# Designing a nanobody against a Bacteroidota O-acetyltransferase

The starting design was a 116-residue nanobody (VHH) that the model could not place with confidence on its target, an exopolysaccharide biosynthesis O-acetyltransferase from Bacteroidota. All structures here were computed, and the binding outcomes are predictions drawn from them, not measurements.

Target sequence, possibly a single domain of the protein: MRKLLWNFLSKIYPLFLRKRYRMNIGKNVIISYKARLDKSINPSGIYIGDNTWILANSLILAHDHLRSLKLDTHIGSNCLIGVDSIIMPGITIGNHVVVGAGAIVTKNIKSNCIVAGNPAKVIKEGVKLNDKGQLINEII

Starting binder: EVQLVESGGGQVETGGSLRLSCQASGSGVERYVLAWFRQRPGKEREFVATIWPEDGSTTYGSSVKGRFTISRDNAKSTVYLQMNSLKPEDTAVYYCYANLDRIQSWGQGTQVTVSS

Folding the sequences together gives this model.
Amino acid sequence: MRKLLWNFLSKIYPLFLRKRYRMNIGKNVIISYKARLDKSINPSGIYIGDNTWILANSLILAHDHLRSLKLDTHIGSNCLIGVDSIIMPGITIGNHVVVGAGAIVTKNIKSNCIVAGNPAKVIKEGVKLNDKGQLINEII
Amino acid sequence: EVQLVESGGGQVETGGSLRLSCQASGSGVERYVLAWFRQRPGKEREFVATIWPEDGSTTYGSSVKGRFTISRDNAKSTVYLQMNSLKPEDTAVYYCYANLDRIQSWGQGTQVTVSS
């Protein structure tokens, strides 16, 4: 029951974000209702590509309060944004990227890699994800 | 920070081709991630293509993959979008985008209209 409720809420939440906050969210995107996205200052500056999963307590920032700047943040398609991770404002993430749990992303991340840590660094390249946020064996 | 100016938009028939150009000015252009986005009528901006600085790797939106090609010429500080096999659904304002980590710039946009 908790998994079914999570699945339902996580599928509906992107529709709400798109309609109410004008976030640029692609198809088949899963966003945990516990994820925190910039809803007040620059919600229309958030871009999330198709088939990307945004997990619980992740933070997607699109403004730099210290410098009073709106900075658009782009996350590509087929990504997994891990629990408790932070995507700093103005970051571009390519396609097929895994942001590990608790990672702090302070620099752009090219496609097809896994990043982890604070600050986040590439720990593996050559990866792809399916439309359910799961790694595909890329050796094939 | 860089400034971006798009050119090459216009009208073209279905099945035709068009090449967009984006001239970047400013210091350090060669280190920027360069990209194209588009905004179709009544729709939100959507990703089209990205080209990365170090290895020149490219990424494409699913609706344009196989039909569009992004390229860059660092000597001319220019990024291109070659659009082939155009469809009416490709009608949009196309925007050039440049990003160096937290520094970002947008162009003013160029209209592409694909007629039936």

Residues are numbered sequentially along each chain, not by an antibody scheme. Every mutation was made in the binder, and each step was compared with its parent, the best design up to that point.

## Step 1: D55E, Y97W, N99Y

With D55E in CDR2 and Y97W and N99Y in CDR3, the nanobody was predicted to bind worse. The mutations lengthened an acidic side chain and added aromatic bulk. Neither parent nor variant had a reliable placement, so contacts could not explain the decline.

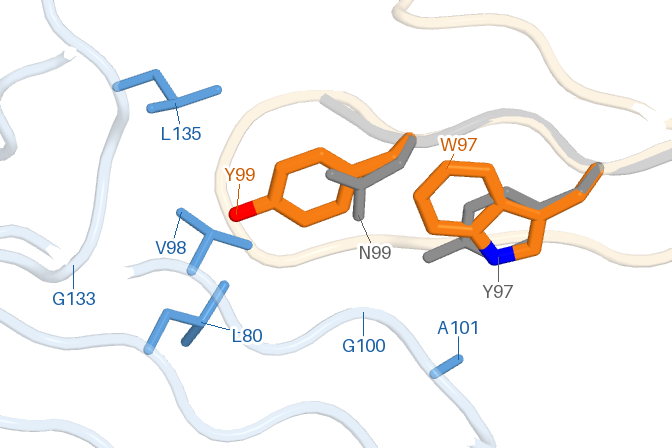
N99Y and Y97W near target L80, V98 and L135, with the parent laid onto the variant's pose; close-ups show old side chains in gray, new ones in orange and target residues in blue. Only one of the repeated predictions is pictured each time, with dashes for its possible hydrogen bonds; the text goes by what most predictions agree on, which may be fewer bonds.

## Step 2: N99Q

N99Q alone made the design less likely to bind, by the model. Glutamine kept the amide at this CDR3 position but held it one carbon farther out. The binding mode stayed uncertain, leaving no contact to account for the result.

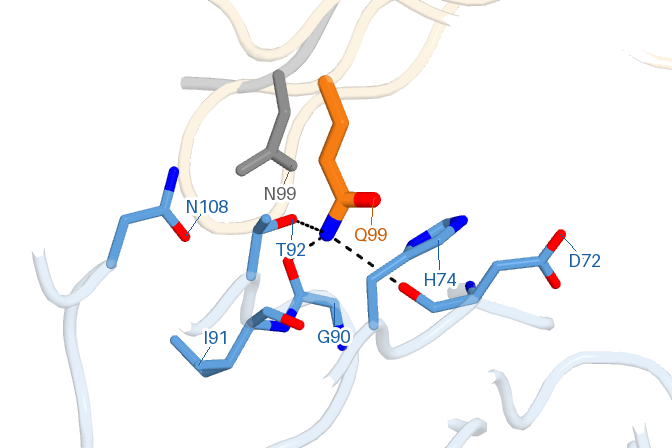
N99Q beside target D72, G90, T92 and N108.

## Step 3: W52Y, D101V, R102Q

Combining W52Y in CDR2 with D101V and R102Q in CDR3 gave worse predicted binding. The aromatic side chain at 52 became smaller, and CDR3 lost neighboring opposite charges. No dependable interface emerged, and the effects of the mutations could not be separated.

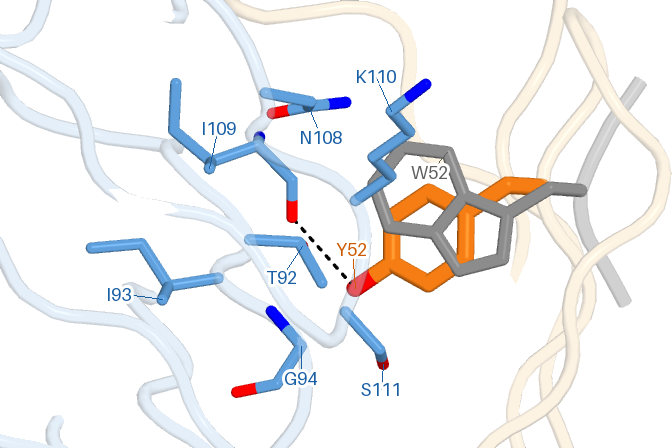
W52Y among target T92, G94, I109 and K110.

## Step 4: N99Y, L100G, R102Q

The CDR3 mutations N99Y, L100G and R102Q left the nanobody less likely to bind, by the model. Glycine may have loosened the loop, but without a trustworthy pose there were no contacts to support that idea. The starting design remained the parent.

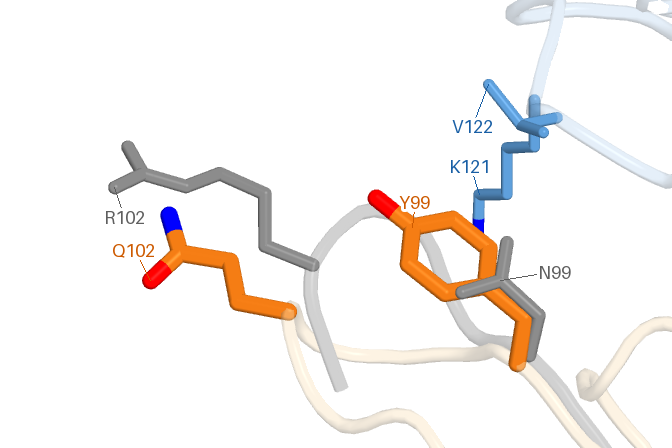
R102Q and N99Y near target K121 and V122, with the parent laid onto the variant's pose.

## Step 5: W52F, D101Q

The variant carrying W52F and D101Q was predicted to bind better, and it became the parent. It also took up a defined position on the target. In CDR2, F52 rested against target G94, I109 and K110, while in CDR3, Q101 lay against target K107 and N108.

A compact, nonpolar ring plausibly suited a surface made of glycine backbone, isoleucine and the hydrocarbon stem of lysine. Glutamine offered a longer, neutral side chain in place of aspartate. Because the mutations came together, neither could be given the credit alone.

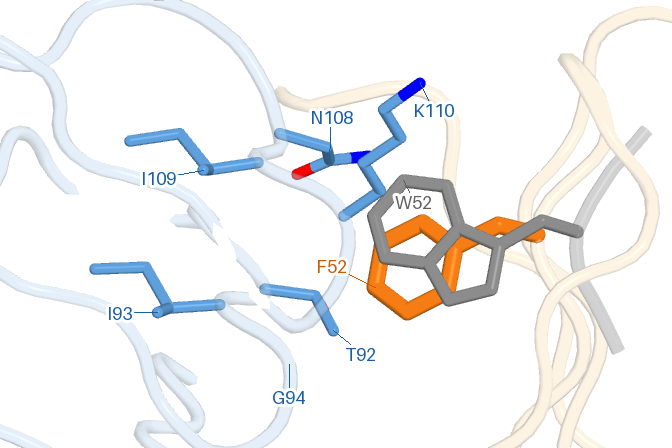
W52F with target G94, I109, K110 and their neighbors.

## Step 6: F52R

F52R made predicted binding far worse. The parent's ring had covered target G94, I109 and K110, whereas the arginine variant had no reliable placement. Losing the ring probably removed useful packing, and a positive charge beside target K110 may have added repulsion.

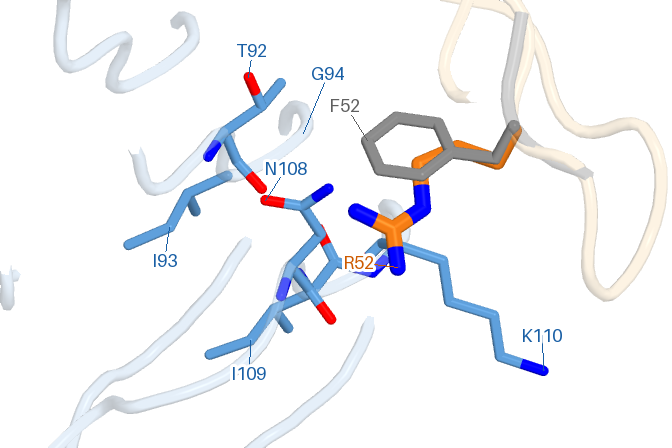
F52R near target G94, I109 and K110, with the variant laid onto the parent's pose.

## Step 7: F52D, Y97H, Q101Y

By the model, a design with F52D, Y97H and Q101Y was far less likely to bind. In the parent, F52 had sat on the patch around target I109, Y97 on target H74, and Q101 on target K107 and N108. The variant lost its defined pose. A short, charged side chain in place of the ring was a plausible cause, though the other mutations may have contributed.

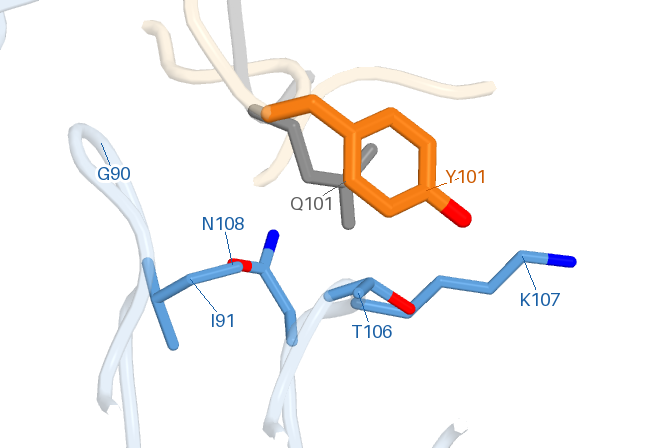
Q101Y near target I91, K107 and N108, with the variant laid onto the parent's pose.

## Step 8: F52M

With F52M alone, the nanobody was predicted to bind far worse. Methionine kept the position hydrophobic, yet the model could no longer seat the binder against target G94, I109 and K110 with confidence. Taken with F52R, this suggested that the patch favored the flat, rigid shape of phenylalanine, and that hydrophobicity was not enough.

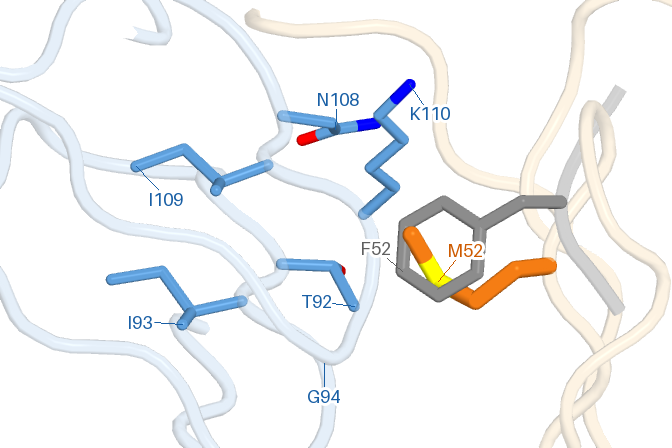
F52M with target T92, G94, I109 and K110.

## Step 9: S57D

S57D in CDR2 made the design far more likely to bind, by the model, and was carried forward. Serine had only grazed target K110 and S111. Aspartate packed against both and hydrogen-bonded to the backbone and side chain of target S111. Elsewhere, binder Q101 gained contact with target I91, while framework residue F37 lost contact with target H74.

A carboxylate is a good acceptor for backbone NH and hydroxyl groups, so it probably anchored CDR2 to this target loop. The positive charge of target K110 may also have helped, although no salt bridge was modeled.

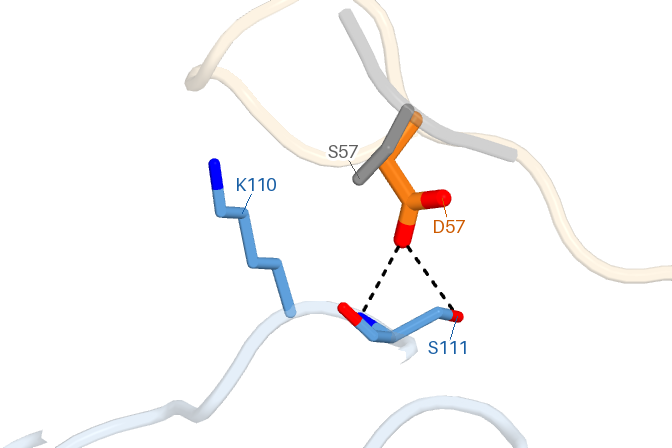
S57D beside target K110 and S111.

## Step 10: R102Q

Predicted binding was essentially unchanged by R102Q, and the parent was kept. The CDR3 arginine had leaned on target L71 while sitting close to the like charge of target R67. Glutamine preserved the packing and formed a hydrogen bond to target R67. The chemistry looked more favorable, so the contacts did not explain the lack of gain.

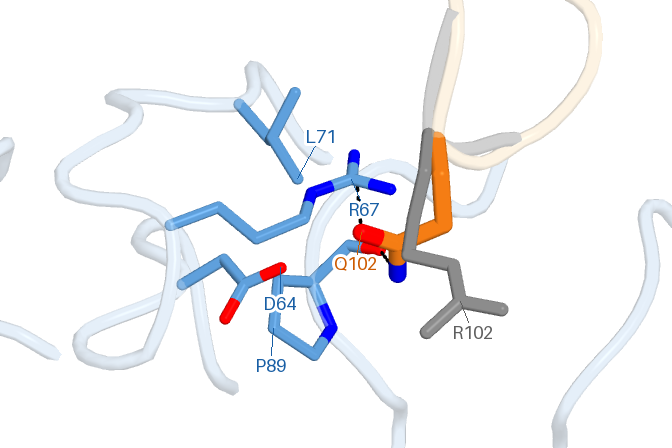
R102Q among target D64, R67, L71 and P89.

## Step 11: F52P, D57F, N99D

Together, F52P, D57F and N99D led to far worse predicted binding. The parent had used F52 for packing around target G94 and I109, and D57 for hydrogen bonding to target S111. Its N99 had bonded to target T92 and the backbone of target G90.

The variant had no settled pose, and any of the mutations could have been responsible. Proline removed the aromatic ring, phenylalanine removed the carboxylate, and aspartate lacked the amide that can donate a hydrogen bond to a backbone carbonyl.

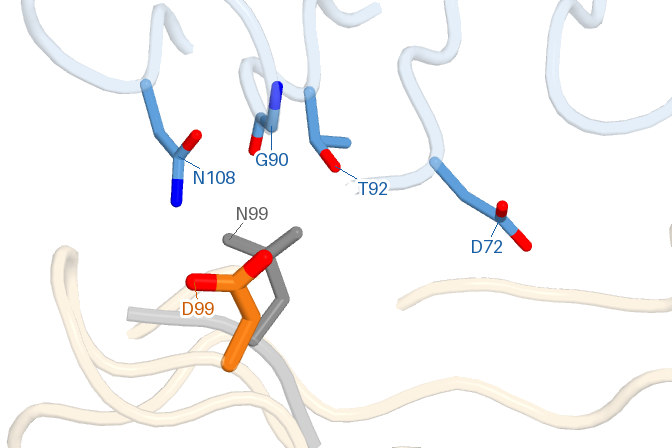
N99D near target D72, G90, T92 and N108, with the variant laid onto the parent's pose.

## Step 12: D57Y, Q104H

Pairing D57Y with Q104H left the nanobody far less likely to bind, by the model. D57 had held target S111, while Q104 in CDR3 had packed against target L71 and hydrogen-bonded to the backbone of target D72 and G90. The variant could not be placed reliably. The new rings may have been unable to reproduce those bonds, but this step did not separate their effects.

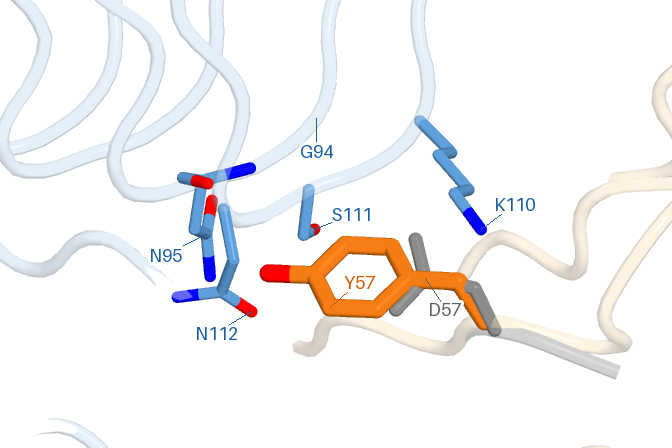
D57Y from the double mutant, laid onto the parent's pose near target N95, K110 and S111.

## Step 13: D57Y

On its own, D57Y gave a design predicted to bind far worse. The defined pose disappeared, and with it the bonding to target S111. This mutation was therefore enough to cause a large loss, leaving the effect of Q104H unknown. Tyrosine probably brought too much bulk while giving up the carboxylate.

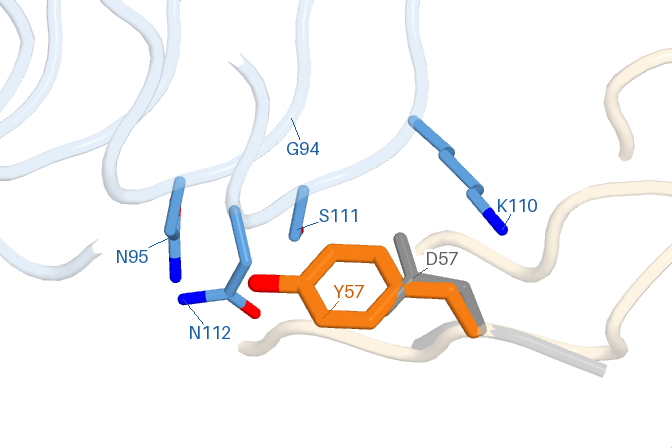
D57Y alone, laid onto the parent's pose near target K110, S111 and N112.

## Step 14: Y97F, R102Q, I103Y

With Y97F, R102Q and I103Y in CDR3, the nanobody was predicted to bind better, and all three mutations entered the parent. Q102 packed against and hydrogen-bonded to target R67, replacing the close approach of like charges. Y97 had brushed target D72, but F97 made no lasting contact, and neither did the old or new residue at 103. Binder N99 now bonded to target N108 through its own backbone instead of its side chain.

R102Q alone had been neutral in step 10, so the gain appeared to need at least one of the other mutations. They may have adjusted the shape of the loop, but the contacts did not establish this.

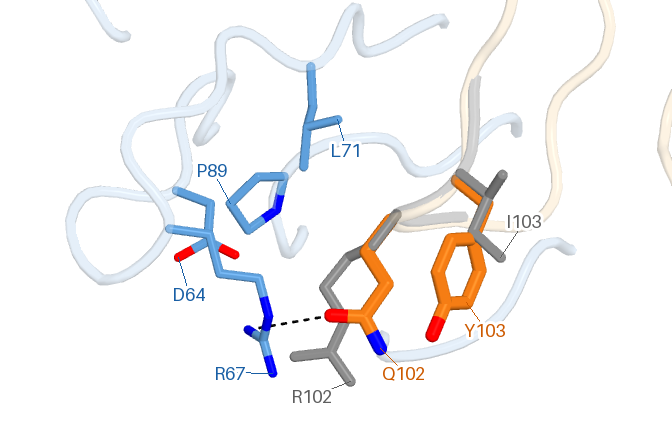
R102Q and I103Y with target D64, R67, L71 and P89.

## Step 15: F52L, N99R

The model rated the design with F52L and N99R far less likely to bind. F52 had covered target T92, G94, I109 and K110, and N99 had bonded to target G90, T92 and N108. No dependable interface remained. Leucine lacked a flat ring and arginine was perhaps too long for the asparagine's site, so either or both could have caused the loss.

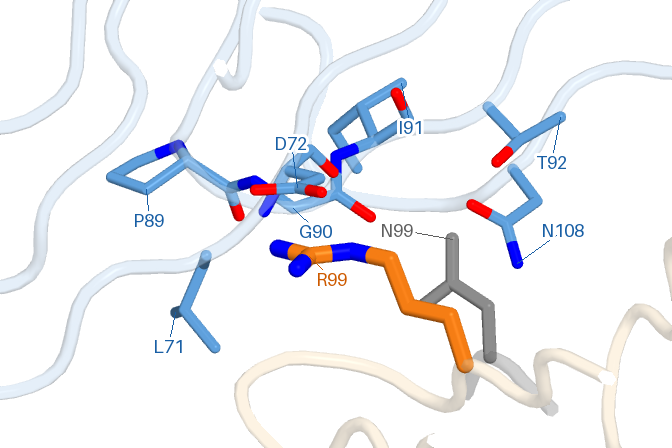
N99R near target D72, G90, T92 and N108, with the variant laid onto the parent's pose.

## Step 16: L100P

L100P in CDR3 worsened predicted binding and was not kept. Leucine had made only glancing contact with target N108, and proline made no persistent contact. Binder Q101 lost its packing against target I91, although the backbone of Q102 gained a hydrogen bond to target R67. Proline restricts backbone geometry, so it may have acted by shifting its neighbors.

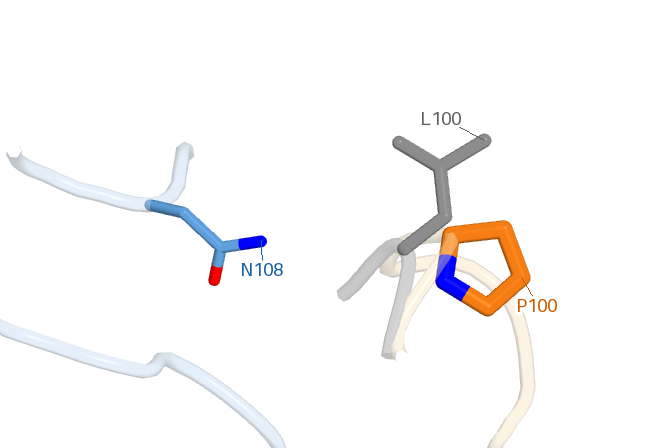
L100P beside target N108.

## Step 17: E54D

After E54D in CDR2, the design was about as likely to bind as before, by the model, and the parent stood. Glutamate had just reached target K110, while the shorter aspartate made no consistent contact. That marginal interaction apparently contributed little.

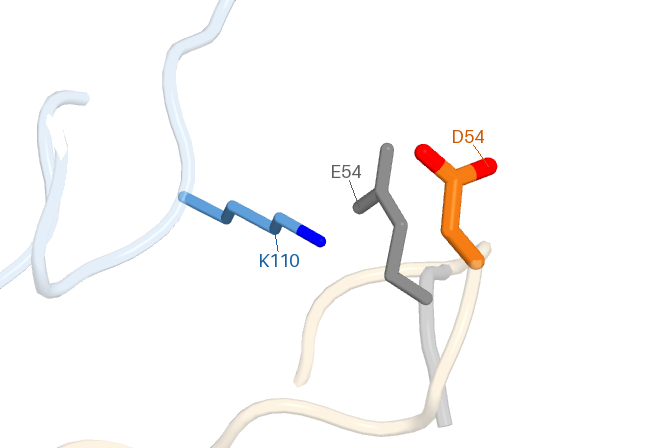
E54D beside target K110.

## The final design

The best design came from step 14 and carried W52F, S57D, Y97F, D101Q, R102Q and I103Y. It was predicted to bind far better than the start, with a confidently modeled interface.

Final binder: EVQLVESGGGQVETGGSLRLSCQASGSGVERYVLAWFRQRPGKEREFVATIFPEDGDTTYGSSVKGRFTISRDNAKSTVYLQMNSLKPEDTAVYYCFANLQQYQSWGQGTQVTVSS

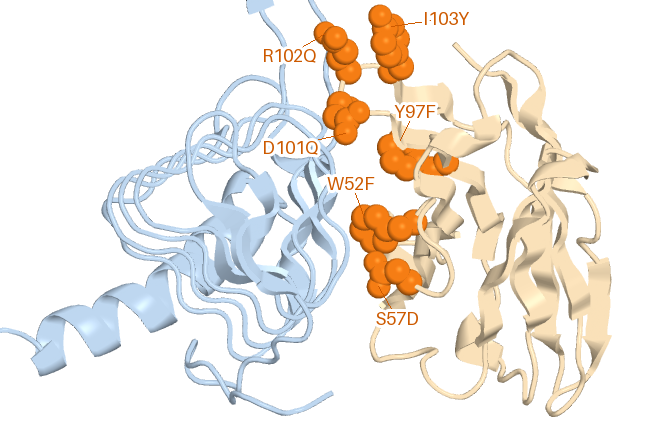
The whole final complex, with the target in pale blue, the binder in pale orange and side chains that differ from the start as orange spheres.

## What this target wants from a binder

In CDR2, the predictions favored phenylalanine at 52, lying across target T92, G94, I109 and K110, and a short carboxylate at 57 to bond with target S111. S57D was the only single mutation to give a large predicted gain.

In CDR3, they favored neutral amides. N99 bonded to target G90, T92 and N108, Q101 packed against target I91, K107 and N108, and Q104 lay on target L71 while bonding to the backbone of target D72 and G90. Q102 suited target R67, though it gave no gain alone.

Other contacts completed the interface but were never tested by mutation: binder V33 with target N108, and binder T59 with target G94 and N95. In the framework, F37 met target Y47, F47 met target H74, and E44 formed a salt bridge with target R22.

The predictions argued against flexible or charged replacements for the ring at binder position 52, a bulky aromatic at 57, and proline at 100. They also favored keeping asparagine at 99, since every variant that replaced it fared worse, though most carried other mutations too.